Target, the addiction module toxin RelE from Thermodesulfobacteriota: MLRIFKTKWFSRFAQREGLANDKLLEALREIEHGLIDADYRGGLLKKRIAREGSGKSGGFRTIIAYRSETRCVFMFAFVKQDKANLNKSEVVEYRTAADIYL

Starting design, a 92-residue minibinder: GPPPKDGDEEMFYVKVKLGKEIVEIKVGDKKYKLTIILTEENGKKKLKVIVKDENGKIIDSQEQDASKEYTFKLSDNTYIVVYAVDLKNKKQ

The two are predicted to dock like this:
Amino acid sequence: MLRIFKTKWFSRFAQREGLANDKLLEALREIEHGLIDADYRGGLLKKRIAREGSGKSGGFRTIIAYRSETRCVFMFAFVKQDKANLNKSEVVEYRTAADIYL
Amino acid sequence: GPPPKDGDEEMFYVKVKLGKEIVEIKVGDKKYKLTIILTEENGKKKLKVIVKDENGKIIDSQEQDASKEYTFKLSDNTYIVVYAVDLKNKKQ
């Protein structure tokens, strides 16, 4: 049994942006098959999720803490207009958070 | 692993194969029992999920096409998701 979490921040983002749970489950199934956009190590990964009307390349970038068969934590998200990628200090920060969740 | 933090949402994601499975879920001090039956007839897969509370009361019961996940809202911040796994298609 896999346990899936949305942090309070992510839940508010998802509600605000209309990002429904079925899209998160679709993303999880892709992650389980190795379809990810970046591996930041320590279980931290980036996954794009399609945004209505923007196509897959223009959708949400989600930051996820993942341990196979155990946990999937949707921690943070952004759109390309607001942020292109995590910088190195942000990766370290989120990897530390991922270690706490996993 | 650690429990969810205040305001976090949680989904119990259960992947099942052909046959009958019984899964117990604990949310805080409450327990729930899932009876999950995945069958196949003439190439069609059917998914039946029965959710019982700790007193044995059925709080949900559904039978559906197994190509769709079963989803049930257990409480404000907690969901059950059941998905039939196709073990023939392995990807890296």

The site centers on the target's first strand, L2 to K6. The binder's strand 1 pairs with it, through backbone hydrogen bonds from binder M11 to target I4 and from binder Y13 to target L2. On one side, a target helix presents N21, L25, R29 and E32. On the other, the binder's N-terminal loop passes target F5, T7 and Y101.

Nothing here has been tested at the bench: the structures and all effects on binding are computed. Each step makes one or more changes to the template, the best binder up to that point.

## Step 1: K5Q

K5Q, in the binder's N-terminal loop, is expected to help. The lysine lies against target Y101, whereas the glutamine finds no lasting partner, and binder P2 also loses its side-on contact with target R71. These losses do not explain the gain. K5Q enters the template.

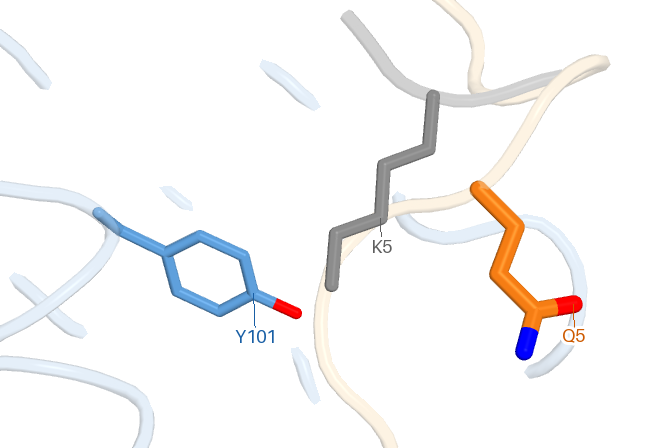
K5Q beside target Y101, with the old side chain in gray, the new one in orange and the target in blue. Dashes in these pictures mark polar contacts in a single prediction; only those that persist from model to model count as bonds in the text.

## Step 2: D6T, F12Y and V14A

Together, D6T in the N-terminal loop and F12Y and V14A in strand 1 rank far worse. In the template, D6 grazes target K8, F12 rests on target M1 and R3, and V14 also meets M1. The variant cannot be placed reliably on the target. Alanine may cover M1 less well than valine, but no single change can be blamed, and none is kept.

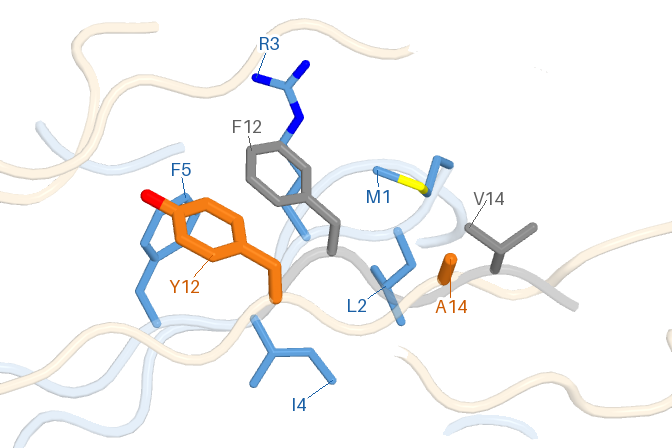
F12Y and V14A with target residues M1 to F5.

## Step 3: E21K

The predicted effect of E21K, in strand 2, is neutral. Neither side chain holds a contact with the target, which probably explains why reversing the charge matters so little. The template keeps E21.

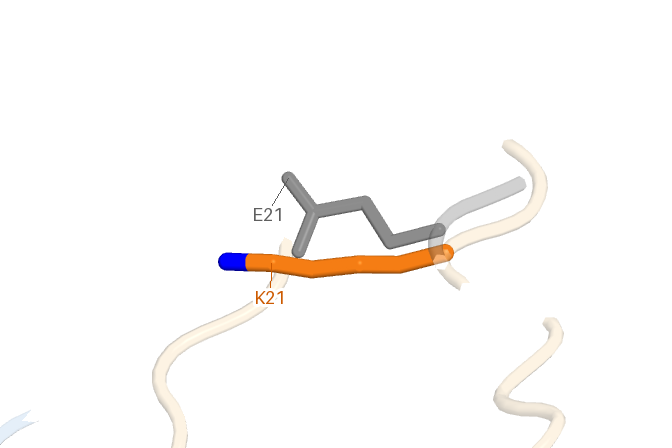
E21K, with no target residue near enough to show.

## Step 4: K33R, K45Y and S67T

K33R in strand 3, K45Y in strand 4 and S67T in a loop leave the ranking about where it is. None of these positions engages the target before or after. Elsewhere, binder E69 picks up target L25, while binder E9 drops its hydrogen bond to target S11. The template stands.

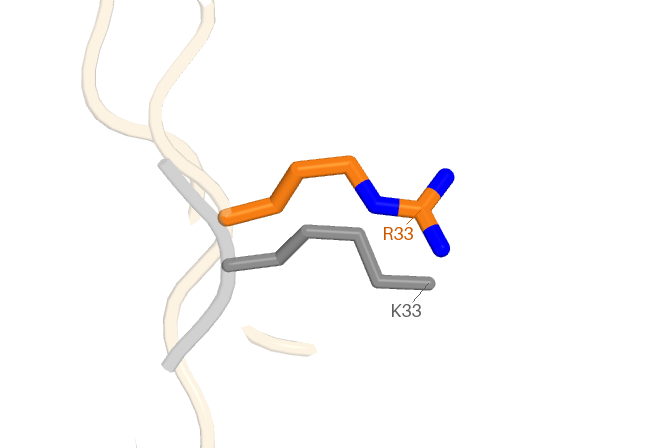
K33R, with no target residue within drawing range.

## Step 5: P4I

P4I, in the N-terminal loop, is computed to be unfavorable. The isoleucine reaches target F5, where the proline in this template has no persistent contact. Proline restricts the backbone, so the added contact may not repay a more flexible loop. P4 stays.

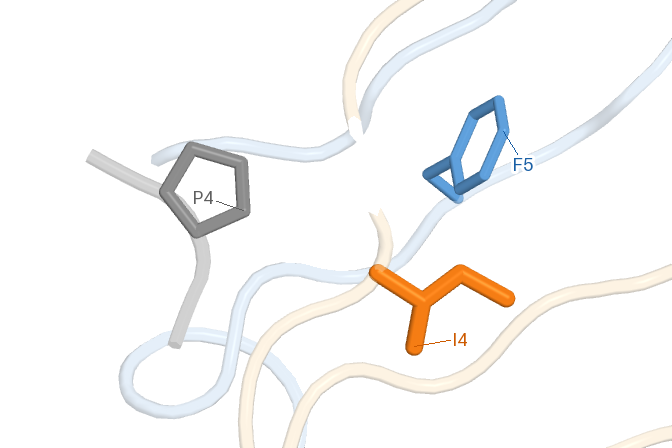
P4I near target F5, with the old binder overlaid on the new pose.

## Step 6: D6L

With D6L, in the same loop, the design ranks far higher. The aspartate only brushes target K8, but the leucine settles against target F5, T7 and Y101. This largely nonpolar patch plausibly suits leucine because it can be covered without burying a charge.

The loop rearranges too. The backbone of binder P4 now hydrogen-bonds to target Y101, and binder Q5 lies against target K8 and pairs with its backbone. Binder D8 releases target T7 and K8, and binder E9 gives up its backbone bond to target K6. D6L joins the template.

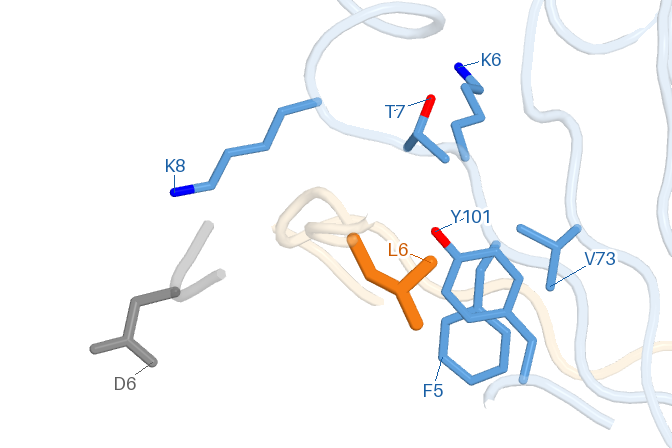
D6L among target F5, K6, T7, K8, V73 and Y101, with the old binder overlaid on the new pose.

## Step 7: F12Y

Made alone, F12Y in strand 1 ranks about level with the template. Either ring lies across target M1 and R3, and the hydroxyl adds no new contact. This suggests that the loss in step 2 involves D6T or V14A, although the template has since changed. F12 is retained.

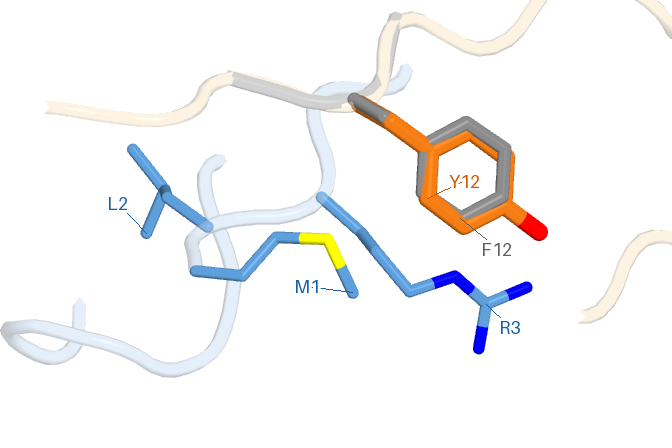
F12Y beside target M1, L2 and R3.

## Step 8: Y13F

Y13F, at the next position in strand 1, is expected to hurt. Both residues pair with the backbone of target L2 and touch target L2, I4, L25 and L28, so the contacts do not account for the difference. The missing hydroxyl hints that a polar tip is useful here, close to target E32. Y13 remains.

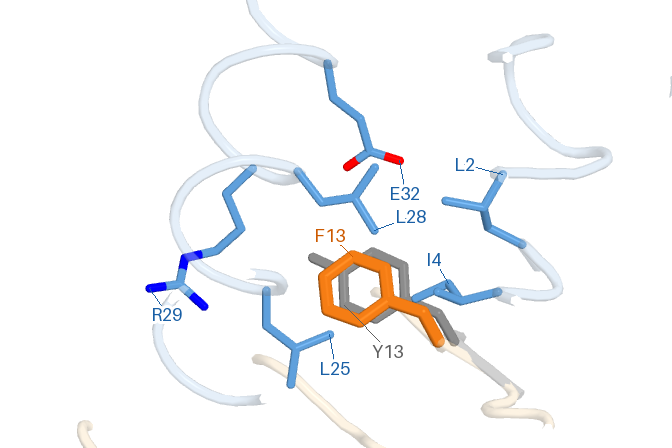
Y13F with target L2, I4, L25, L28, R29 and E32.

## Step 9: E24T

E24T, in strand 2, makes no real difference to the ranking. The glutamate skims target M1 and the threonine does not stay in contact, so little seems to be at stake. The change is dropped.

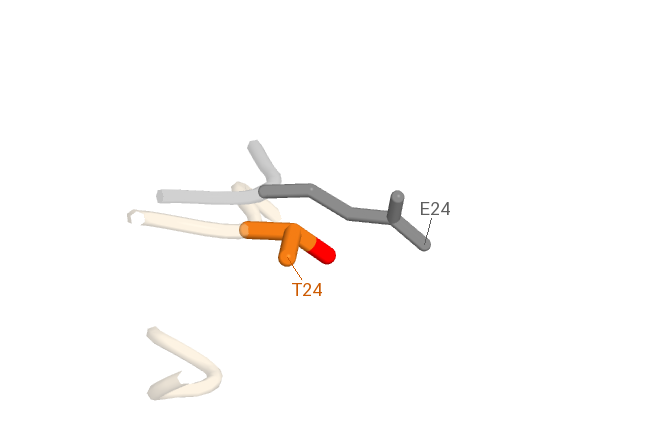
E24T, with no target residue close enough to appear.

## Step 10: E69W

For E69W, in a binder loop, the predicted effect is about nil. The glutamate's salt bridge to target R29 gives way to a tryptophan lying along target D22, L25 and E26. Binder Y13 leaves target L25 and hydrogen-bonds to target E32, while binder Y83 gains a hydrogen bond to R29. Gains and losses may simply cancel. The template keeps its glutamate.

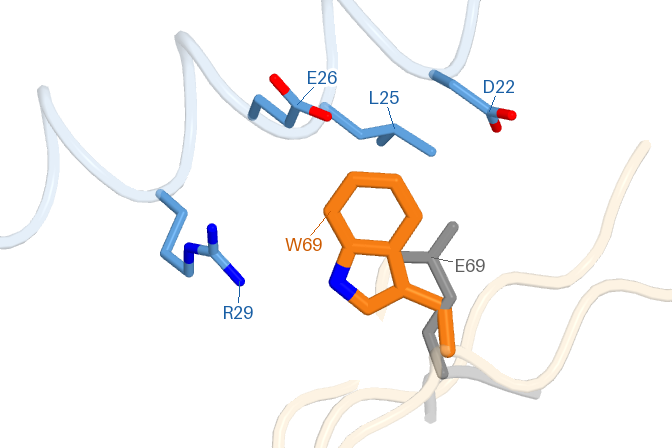
E69W beside target D22, L25, E26 and R29.

## Step 11: E10P

E10P, in strand 1, is computed to be strongly unfavorable. The glutamate forms a salt bridge with target R3 and leans on target F5; with proline, no dependable binding arrangement emerges. Proline removes the charge and the backbone NH, and it fits poorly in a strand, so it may disturb the pairing as well as the salt bridge. E10 stays.

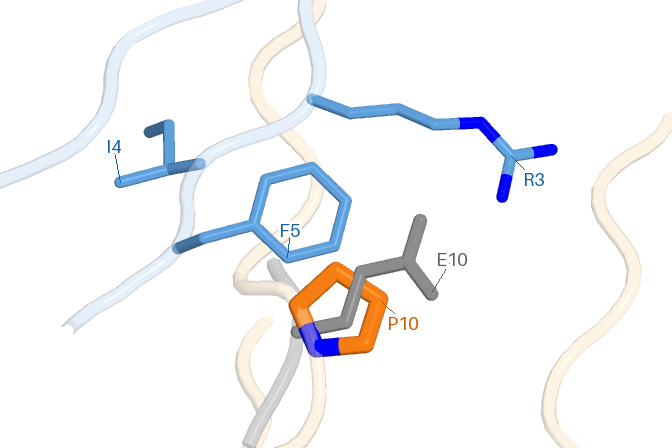
E10P with target R3, I4 and F5.

## Step 12: G7Q

The design ranks far lower with G7Q, in the N-terminal loop. The backbone bond to target K6 survives, and the glutamine adds a contact with target S11. However, binder Q5 no longer lies against target K8, and binder E9 loses a hydrogen bond to target N21. The loop probably relies on the small size or backbone freedom of glycine. G7 is kept.

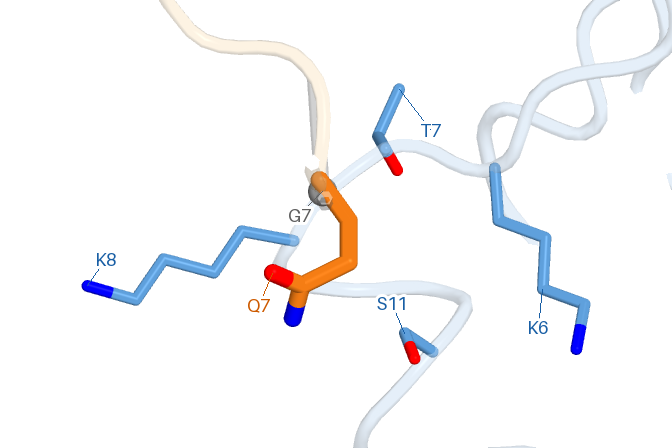
G7Q beside target K6, T7, K8 and S11.

## Step 13: L6F

The predicted effect of L6F, also in this loop, is negative. Phenylalanine keeps the leucine's contacts with target F5, T7 and Y101 and extends to target V73, but binder Q5 loses its side-on contact with target K8. The larger, flat ring may fit the patch only by nudging the loop aside. L6 remains.

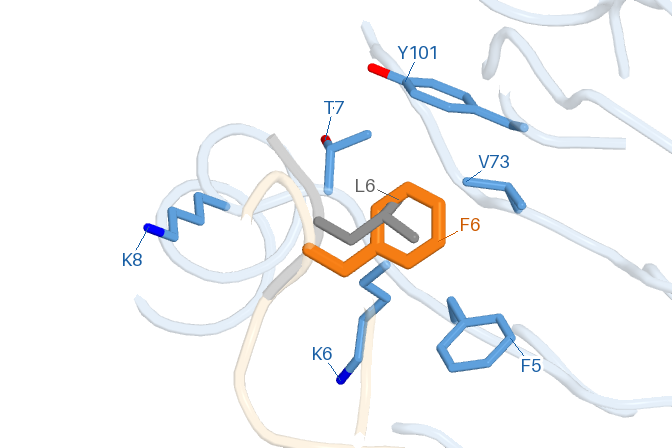
L6F among target F5, K6, T7, K8, V73 and Y101.

## Step 14: Y13R, K45Y and E69D

Y13R in strand 1, K45Y in strand 4 and E69D in a loop are together computed to be favorable. R13 keeps the backbone bond to target L2 and the contacts with L2 and I4, but trades target L25 and L28 for salt bridges to target E32 and E69. Binder D69 preserves the salt bridge to target R29, and Y45 stays clear of the target. Binder L6 now reaches target V73, and binder Y83 hydrogen-bonds to target E32.

Arginine is the likeliest source of the gain, since its stem can cover nonpolar residues while its tip meets the acids. That fits the preference for a polar tip suggested by Y13F, but Y13R is never made alone. All three changes enter the template.

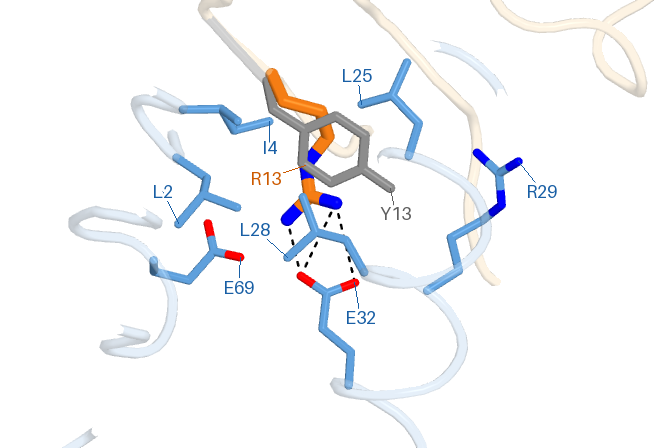
Y13R with target L2, I4, L25, L28, R29, E32 and E69.

## Step 15: Y83I

Y83I, in strand 7, ranks much the same as the template. Isoleucine still touches target R29 but cannot hydrogen-bond to target E32, and binder R13 slips off target I4. The lost bond appears dispensable, perhaps because binder R13 and K15 already engage E32. Y83 is retained.

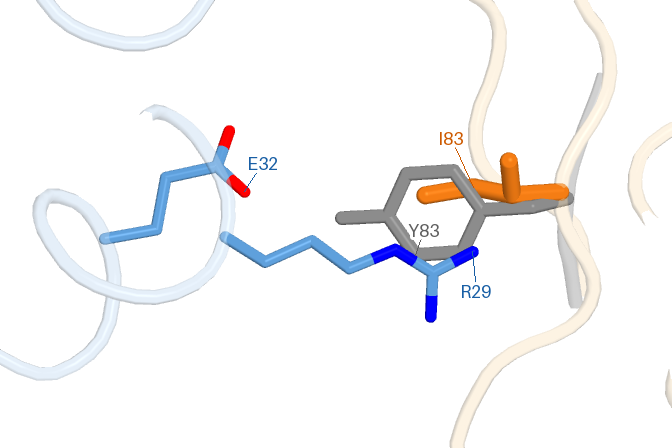
Y83I beside target R29 and E32.

## Step 16: L6T, R13G and V23I

The combination of L6T in the N-terminal loop, R13G in strand 1 and V23I in strand 2 is expected to hurt. The binder sits differently: T6 meets target I100 in place of the patch around F5, and G13 bonds to the backbone of target I4 instead of L2, with the arginine's salt bridges gone. I23 makes fuller contact with target M1 than valine does. Losing the leucine and arginine plausibly lets the strand slide, but their effects cannot be separated. None of the changes is kept.

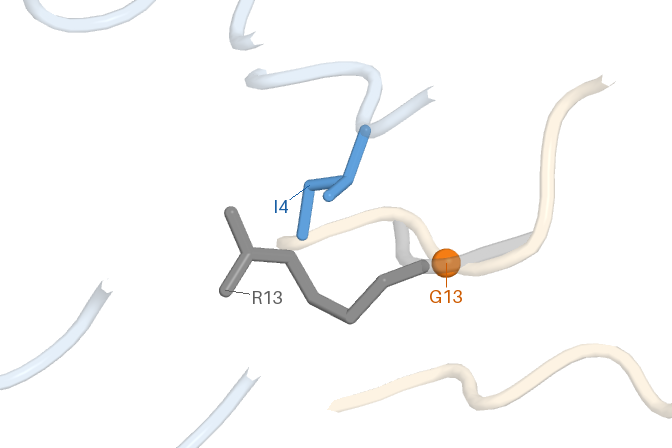
R13G near target I4, with the old binder overlaid on the new pose.

## Step 17: L6E

L6E, in the N-terminal loop, ranks far worse. The glutamate abandons target F5, T7, V73 and Y101, making only a backbone hydrogen bond to target K8. Binder P3 loses target A97, and binder P4 moves from target T7 and Y101 to F5, while binder E9 regains its backbone bond and close contact with target K6. As with the original aspartate, a charged side chain seems unable to anchor the loop on this patch. L6 stays.

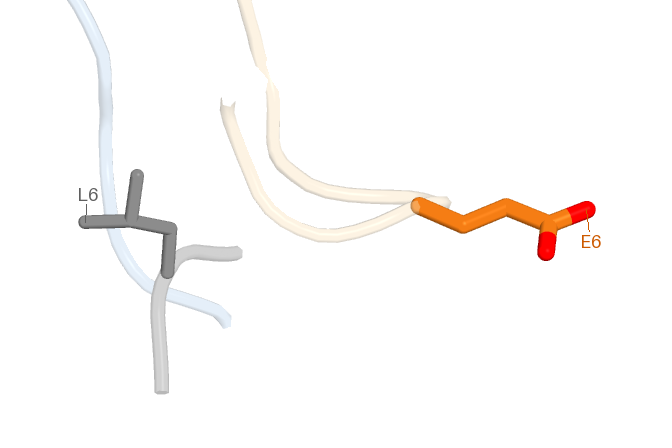
L6E, with the old binder overlaid on the new pose and no target residue near enough to draw.

## Step 18: V23I

On its own, V23I in strand 2 is computed to be neutral. Both side chains only graze target M1, so this change is unlikely to have driven the loss in step 16. The template keeps V23.

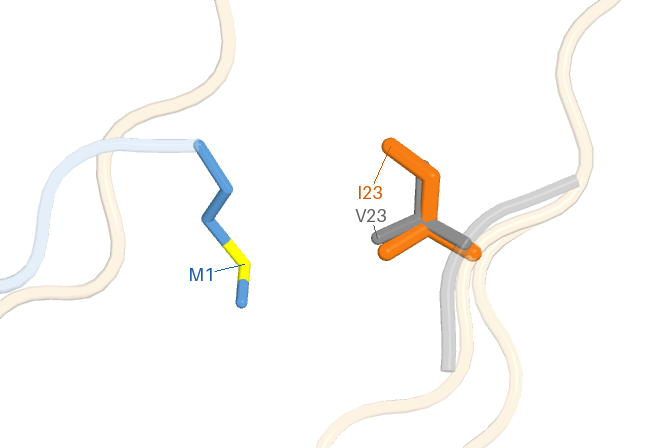
V23I beside target M1.

## The resulting design

The best design is the template from step 14: GPPPQLGDEEMFRVKVKLGKEIVEIKVGDKKYKLTIILTEENGKYKLKVIVKDENGKIIDSQEQDASKDYTFKLSDNTYIVVYAVDLKNKKQ

It carries K5Q, D6L, Y13R, K45Y and E69D. It ranks far better than the starting design, and its interface is predicted with confidence.

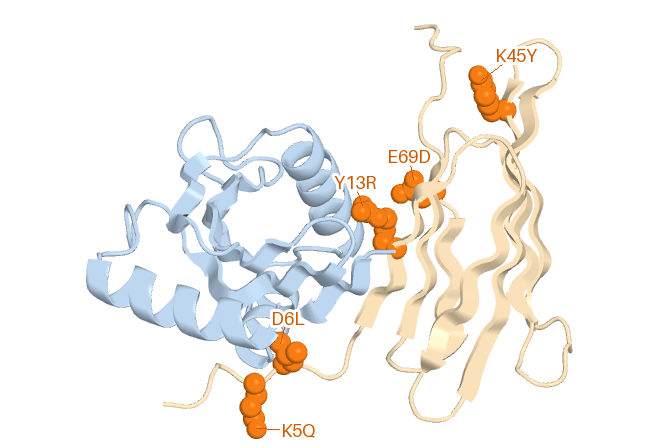
The final complex, with the target in pale blue, the binder in pale orange and the side chains that differ from the start as orange spheres.

## What the target wants

The predictions favor a binder that pairs with the target's first strand and holds on at both ends. At one end, binder position 6 needs a medium-sized nonpolar side chain against target F5, T7, V73 and Y101. Leucine is the best of those tried; phenylalanine ranks lower and acids far lower. The loop around it does best with P4, Q5 and G7.

Along the strand, the favored design has E10 opposite target R3, M11 against target I4, N21 and L25, an aromatic residue at 12 over target M1 and R3, and V14 against M1. At the other end, position 13 appears to need a long side chain with a polar or positive tip, and R13 joins K15 in meeting target E32 and E69.

Binder positions 21, 23, 24, 69 and 83 tolerate the changes tried, as do 33, 45 and 67 as a group. The predictions argue against proline at 10, glutamine in place of G7, an acid at 6 and phenylalanine at 13. They also caution against bulk added merely to reach more of the target: P4I, L6F and G7Q each gain a contact and still rank lower.